A flat sheet of β-strands offers a binder no deep pocket, so the binder must match a patchwork of greasy, polar and charged side chains. Such was the problem posed by this site on a proprotein convertase P-domain-containing protein from Virgisporangium, where isoleucine, tyrosine and proline lay among threonines, asparagines and lysines. Every structure and every conclusion about binding here came from computational prediction, not measurement.

Target sequence: ASKVTNAASGSPNKLVFTGNIKPTGTPAGTTVYIINPTVLPIADRATVESPITVANAAGNGSRTAQVKVSARHTDRGDLAVFLIAPDGTQYTLKTATSGDDVANLNAAYTVDLSGEVRAGTWKLRVQDQFAGDTGTLDTWNLTI

Starting nanobody, numbered sequentially rather than by an antibody scheme: EVQLVESGGGLVQAGGSLRLSCVASGIIDYDYYYAWYRQPPGNERDWVATIFGDVTYYADSVKGRFTVSRDNAKNTLYLQMNSLEPEDTATYYCWDGENFIWGQGTLVTVSS

The two are predicted to dock like this:
């Protein structure tokens, strides 16, 4: 069954729900899918962190965990993106790339989180590493 | 490529109701995350409601007044907005979280 946990704007996690999206051929535990829908500005040369708290979920993350990120930005190449596990372990999802001046970042990243206890506060860290541009982190979600 | 087109916005007096529609050019899929957001004038977008499978979630400010639903045969998402307040004035956007697509928005103005 799904569980919804809502918080005030700028707070951790707006939604928590669970589901088993691979029931056939995969005898796995309950997959947890959490969305942080809070929009955060990304100031020029700034770092923002957006949290997702995974509550009431036993066990470790998936080998095929997914992080989906949507950010509006004039040059997506300015952005570096990291996932921070509850124990502080950092996973690099995207490095900044000079010369990539395509607007907006919309991406799904697969990351092996099987070594991580999944309960706790995960953070998406987005860094604008080059001068001249700003944007917003619109939403992200974690499937673990 | 999937496109989303919102409609149904307009001017309404406080206490009134509106139903917004979001028509997708592709199939509305049970296993996909879809949401409504709104952007008040001069402010950032805020989350309103989410539908994923048969489960719906709402921001505290709209619980009990707004209902999100879908009609997969028509590839359409709906936002039923009741008991509207001036604070609900915003451009409303639908969001397809699988394809990373925002709609173009539909303006709702609630007058006192």

In the starting model, the binder's Y33 (CDR1) lay against the target's own Y33 and I35, while CDR2 covered target V4, L15 and F17. From CDR3, W95 rested on target S70 and T139, and E98 and F100 met target K68. Each candidate carried one replacement in the binder and was compared with the reference, the best design up to that point.

## Candidate 1: D29S

Binder D29, in CDR1, had no steady contact with the target. With serine there, predicted binding was essentially unchanged, and the starting design remained the reference. S29 made no lasting contact either, so the lost charge probably mattered little.

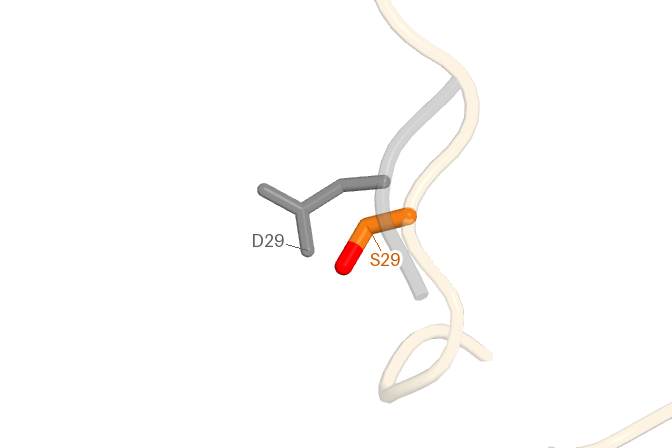
D29S, with no target residue near enough to draw; close-ups show the old side chain in gray, the new in orange and target residues in blue. Each close-up shows one of several predicted models, with close polar atoms joined by dashes; the text follows the consensus of the predictions, so the two can differ.

## Candidate 2: Y33F

Binder Y33 packed against target Y33 and I35. Phenylalanine in its place underperformed in silico and was dropped. No reliable pose emerged. Since only the hydroxyl had been removed, that group seemed to matter, although the starting contacts did not show why.

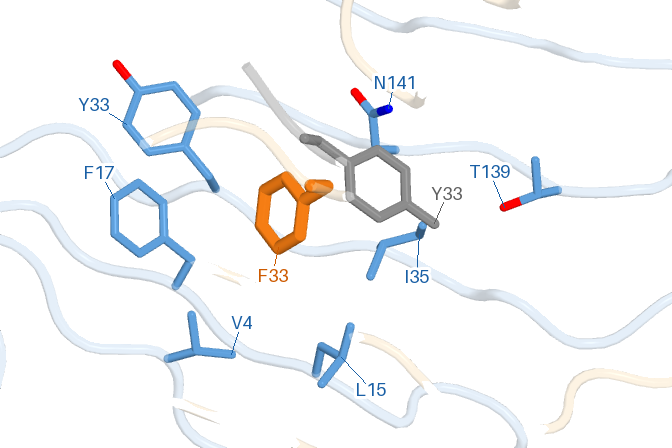
Y33F, with target Y33, I35, T139 and N141.

## Candidate 3: F100R

F100, in CDR3, lay across target K68, N106, A107 and A108. Predicted affinity fell sharply with arginine, and the reference stood. The model could not place this binder with confidence. Arginine probably both sacrificed the ring's packing and brought positive charge up to K68.

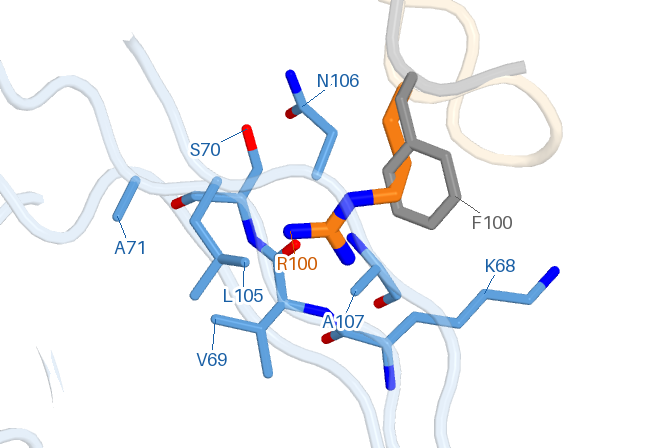
F100R laid onto the earlier pose, with target K68, N106 and A107.

## Candidate 4: Y33R

Arginine replaced the binder tyrosine that touched target Y33 and I35. The candidate scored far below the reference and was discarded. It had no dependable pose; a flexible cation was presumably a poor partner for those largely nonpolar side chains.

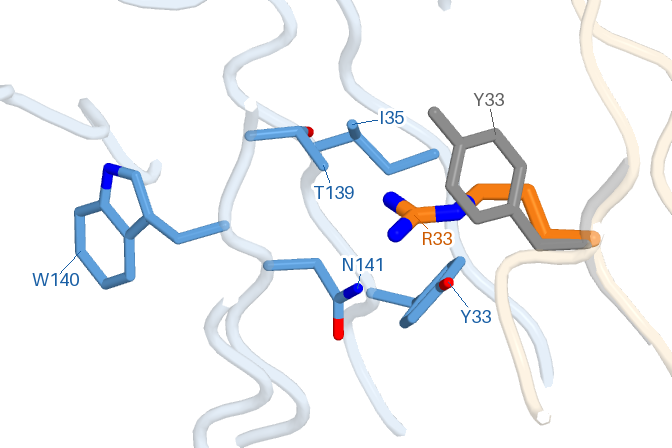
Y33R laid onto the earlier pose, with target Y33, I35 and T139.

## Candidate 5: F100N

Asparagine took the place of the ring resting on target K68 and N106 to A108. By the model, this design was much less likely to bind, and it was set aside. Its pose was uncertain too. Because a neutral residue had failed like arginine, losing the large hydrophobic surface was the likelier common cause.

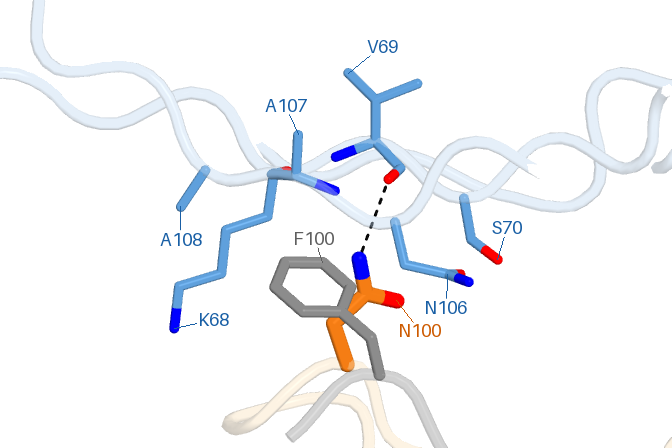
F100N, with target K68, N106, A107 and A108.

## Candidate 6: F52I

F52, in CDR2, packed against target F17 and Y33. Isoleucine gave stronger predicted binding, and this candidate became the reference. I52 touched target V4, which binder Y57 released, and binder Y33 gained a hydrogen bond to target T139. The smaller, branched side chain may have let the surfaces settle into a better fit.

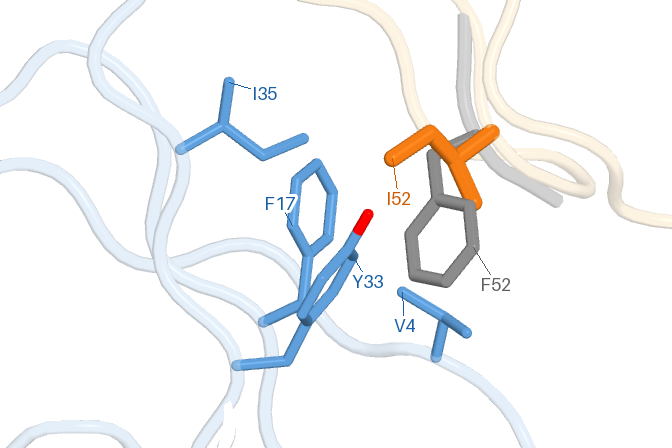
F52I, with the old binder laid onto the new pose beside target V4, F17, Y33 and I35.

## Candidate 7: Y33E

Binder Y33 now packed on target I35 and hydrogen-bonded to T139. With glutamate, predicted affinity fell, so tyrosine stayed. E33 still touched I35 but bonded to target Y33 instead, and binder Y37 lost its hydrogen bond to the backbone of target P37. A different polar partner apparently could not make up for these losses.

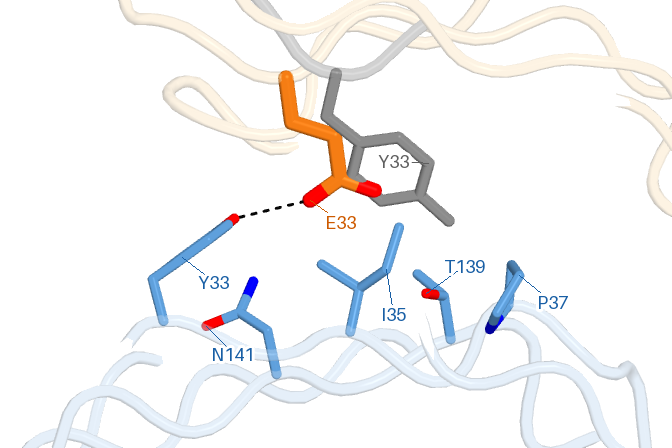
Y33E, with target Y33, I35, P37 and T139.

## Candidate 8: D54W

D54, in CDR2, made no persistent target contact. The tryptophan candidate scored below the reference and was not kept. W54 found no steady partner either, so the contacts left the decline unexplained.

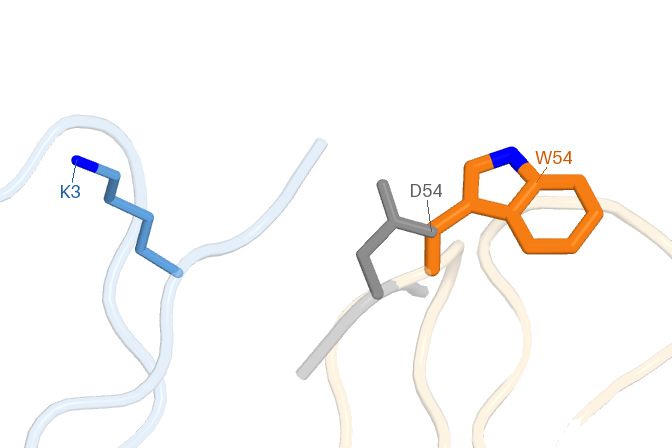
D54W, with target K3.

## Candidate 9: T50P

T50, in CDR2, had initially touched target L15 but had no steady contact in the current reference. Proline made predicted binding much stronger and was carried forward. P50 packed on target I35, while binder Y33 gained packing on T139 and binder Y37 on target P37. The compact, nonpolar ring probably suited this greasy patch, and its rigid backbone may have helped.

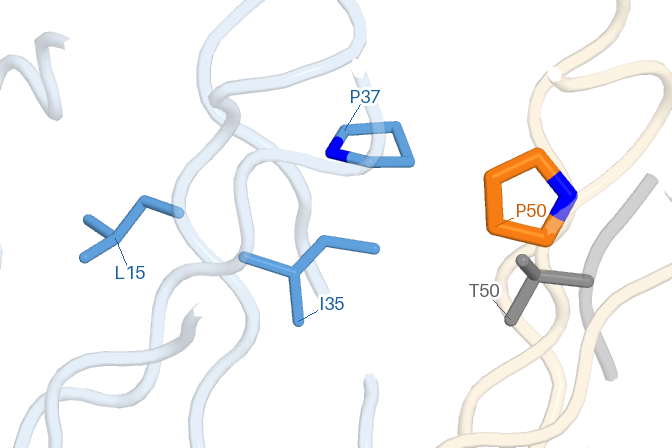
T50P, with target L15, I35 and P37.

## Candidate 10: G97D

G97, in CDR3, only grazed target K68. With aspartate, the design outperformed the reference in silico and succeeded it. D97 formed a salt bridge and a backbone hydrogen bond with K68, plus a hydrogen bond to target N141. The gain plausibly came from placing a short acidic side chain between a cation and an amide donor.

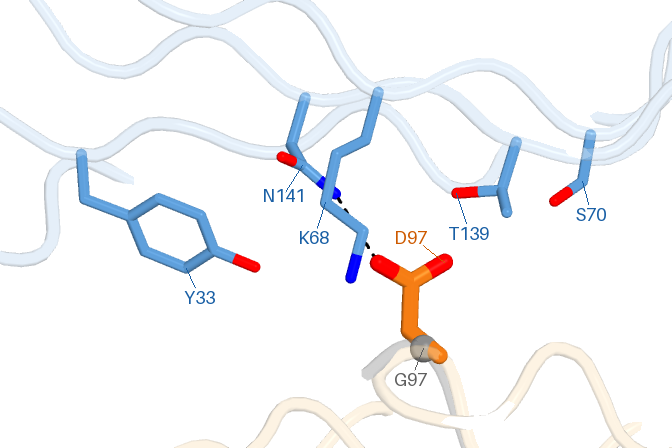
G97D, with target K68, S70, T139 and N141.

## Candidate 11: D54P

Proline replaced D54, which still had no regular partner on the target. Predicted affinity held about level, and the reference was retained. P54 merely brushed target K3, and binder D46 gained a hydrogen bond to the backbone of target V39, neither with evident benefit.

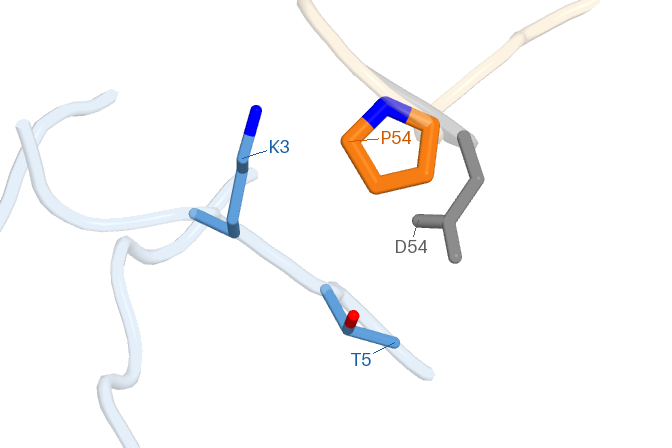
D54P, with target K3 and T5.

## Candidate 12: Y33M

Binder Y33 packed on target I35 and T139 and hydrogen-bonded to the latter. Predicted binding was weaker with methionine, which was rejected. M33 kept only I35, and binder P50 lost its contact with target P37. Hydrophobicity alone seemed insufficient here.

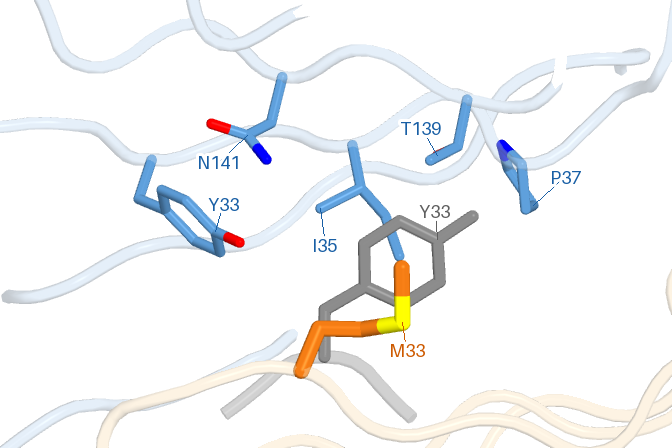
Y33M, with target I35, P37 and T139.

## Candidate 13: P50D

Binder P50 sat against target I35 and P37. Aspartate sent predicted affinity steeply down, so proline remained. D50 formed a salt bridge with target K14, and the pose shifted. Binder Y33 gained K14 but lost T139, and W95 left target S70, while D97 bonded to target Y33 and F100 reached V69. The charge probably fitted the nonpolar patch poorly, and the new contacts did not repay those lost.

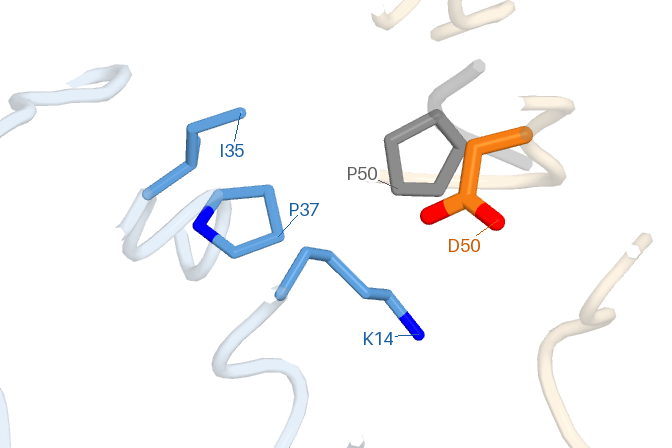
P50D, with target K14, I35 and P37.

## Candidate 14: G53Y

G53, in CDR2, had no stable target contact. The tyrosine candidate scored about the same as the reference and was not adopted. Y53 packed on target F17, but binder P50 lost I35, so one contact may simply have offset the other.

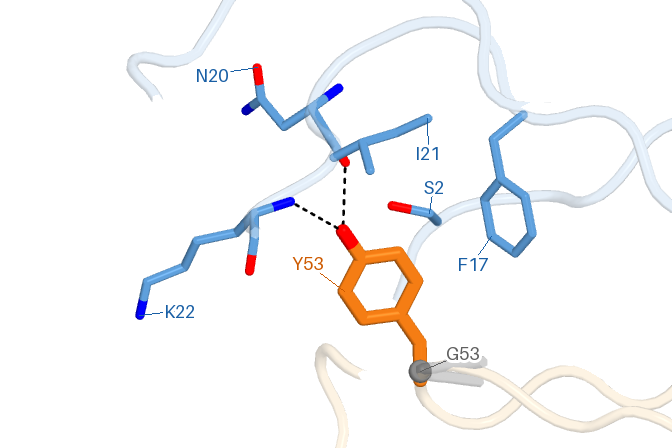
G53Y, with the old binder laid onto the new pose near target F17, N20 and I21.

## Candidate 15: Y33L

Leucine replaced the binder tyrosine spanning target I35 and T139. This design was less likely to bind, by the model, and went no further. L33 touched only I35, the pose moved, and binder P50 lost target P37. Like methionine, leucine lacked the ring and hydroxyl that seemed to secure T139.

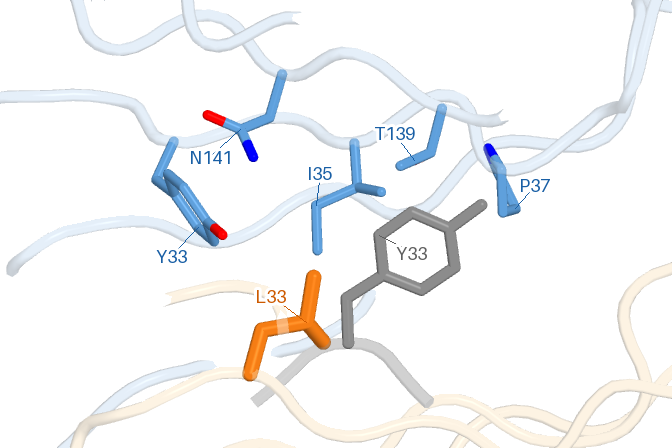
Y33L, with target I35, P37 and T139.

## Candidate 16: T56A

T56, in CDR2, had no lasting contact with the target. Alanine left predicted binding much as it was, and the reference stayed. A56 likewise had no partner, and new packing between binder E44 and target V39 brought no clear advantage.

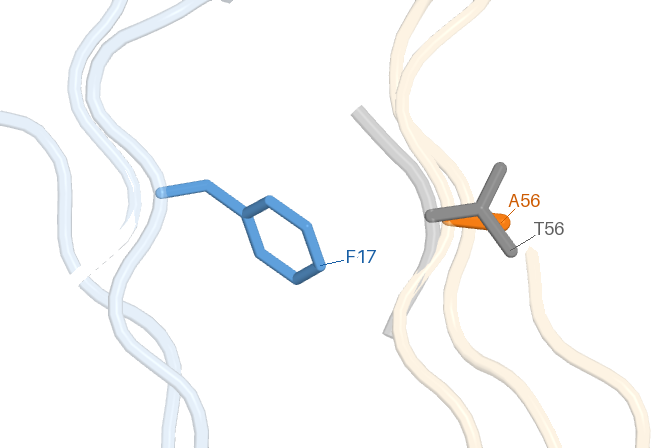
T56A, with the old binder laid onto the new pose near target F17.

## Candidate 17: Y30T

Y30, in CDR1, did not steadily touch the target. Threonine performed on a par with it in silico and was not taken up. T30 also stayed out of contact, suggesting that the ring contributed little.

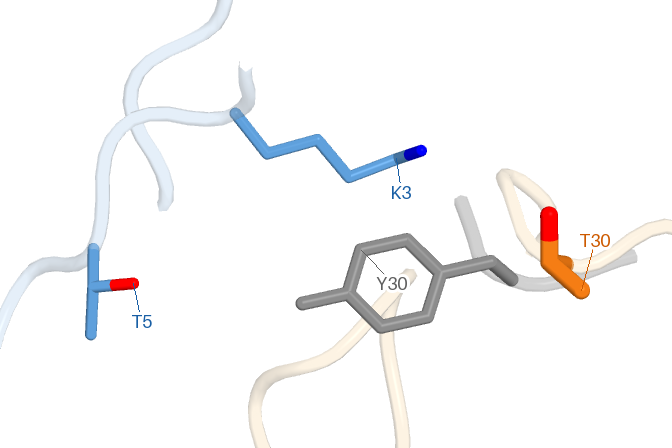
Y30T, with target K3 and T5.

## Candidate 18: Y30W

Tryptophan replaced the same unengaged Y30. Predicted affinity hardly moved, leaving the reference in place. W30 made no steady contact, and with smaller and larger residues both tolerated, this position appeared to lie outside the working interface.

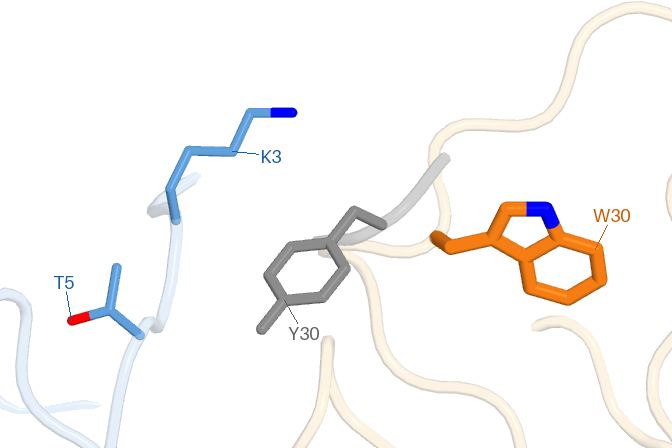
Y30W, with target K3 and T5.

## What the target wanted

The best design was candidate 10, carrying F52I/T50P/G97D. Its predicted binding was far stronger than that of the start, and its interface was modelled with confidence.

Final sequence: EVQLVESGGGLVQAGGSLRLSCVASGIIDYDYYYAWYRQPPGNERDWVAPIIGDVTYYADSVKGRFTVSRDNAKNTLYLQMNSLEPEDTATYYCWDDENFIWGQGTLVTVSS

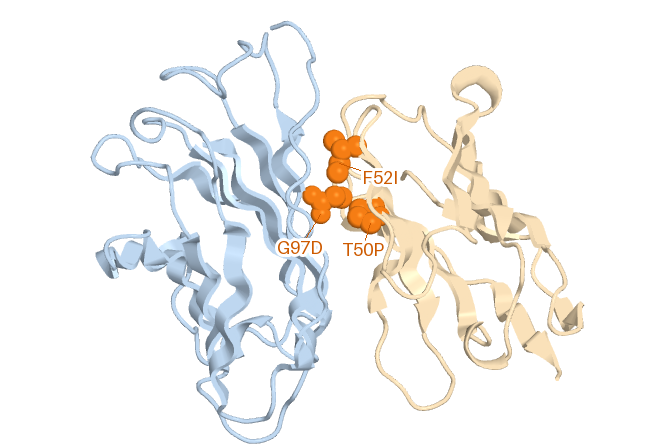
The final complex, with the target in pale blue, the binder in pale orange and the F52I/T50P/G97D side chains as orange spheres.

The predictions favored compact nonpolar side chains over the target's hydrophobic patch: proline at binder position 50, against I35 and P37, and isoleucine at 52, which ended up against target Y33 and I35. At binder position 33 they favored tyrosine over all five alternatives, probably because it could both pack on I35 and hydrogen-bond to T139. Around target K68 they favored aspartate at 97, which also reached N141, and phenylalanine at 100, which also covered N106 and A107.

Binder Y37 and W47 on target P37, W95 on S70 and T139, and W102 on D138 supported this core, but their importance went untested, as did the like-charge approach of binder R45 to target R72.

Replacements at binder positions 29, 30, 53, 54 and 56 offered no clear predicted gain, and tryptophan at 54 was unfavorable. Above all, the predictions argued against putting charge at 33 or 50 and against trading the ring at 100 for a polar side chain. A new salt bridge was favored where it added to the existing interface, as at 97, and disfavored where it displaced nonpolar packing, as at 50.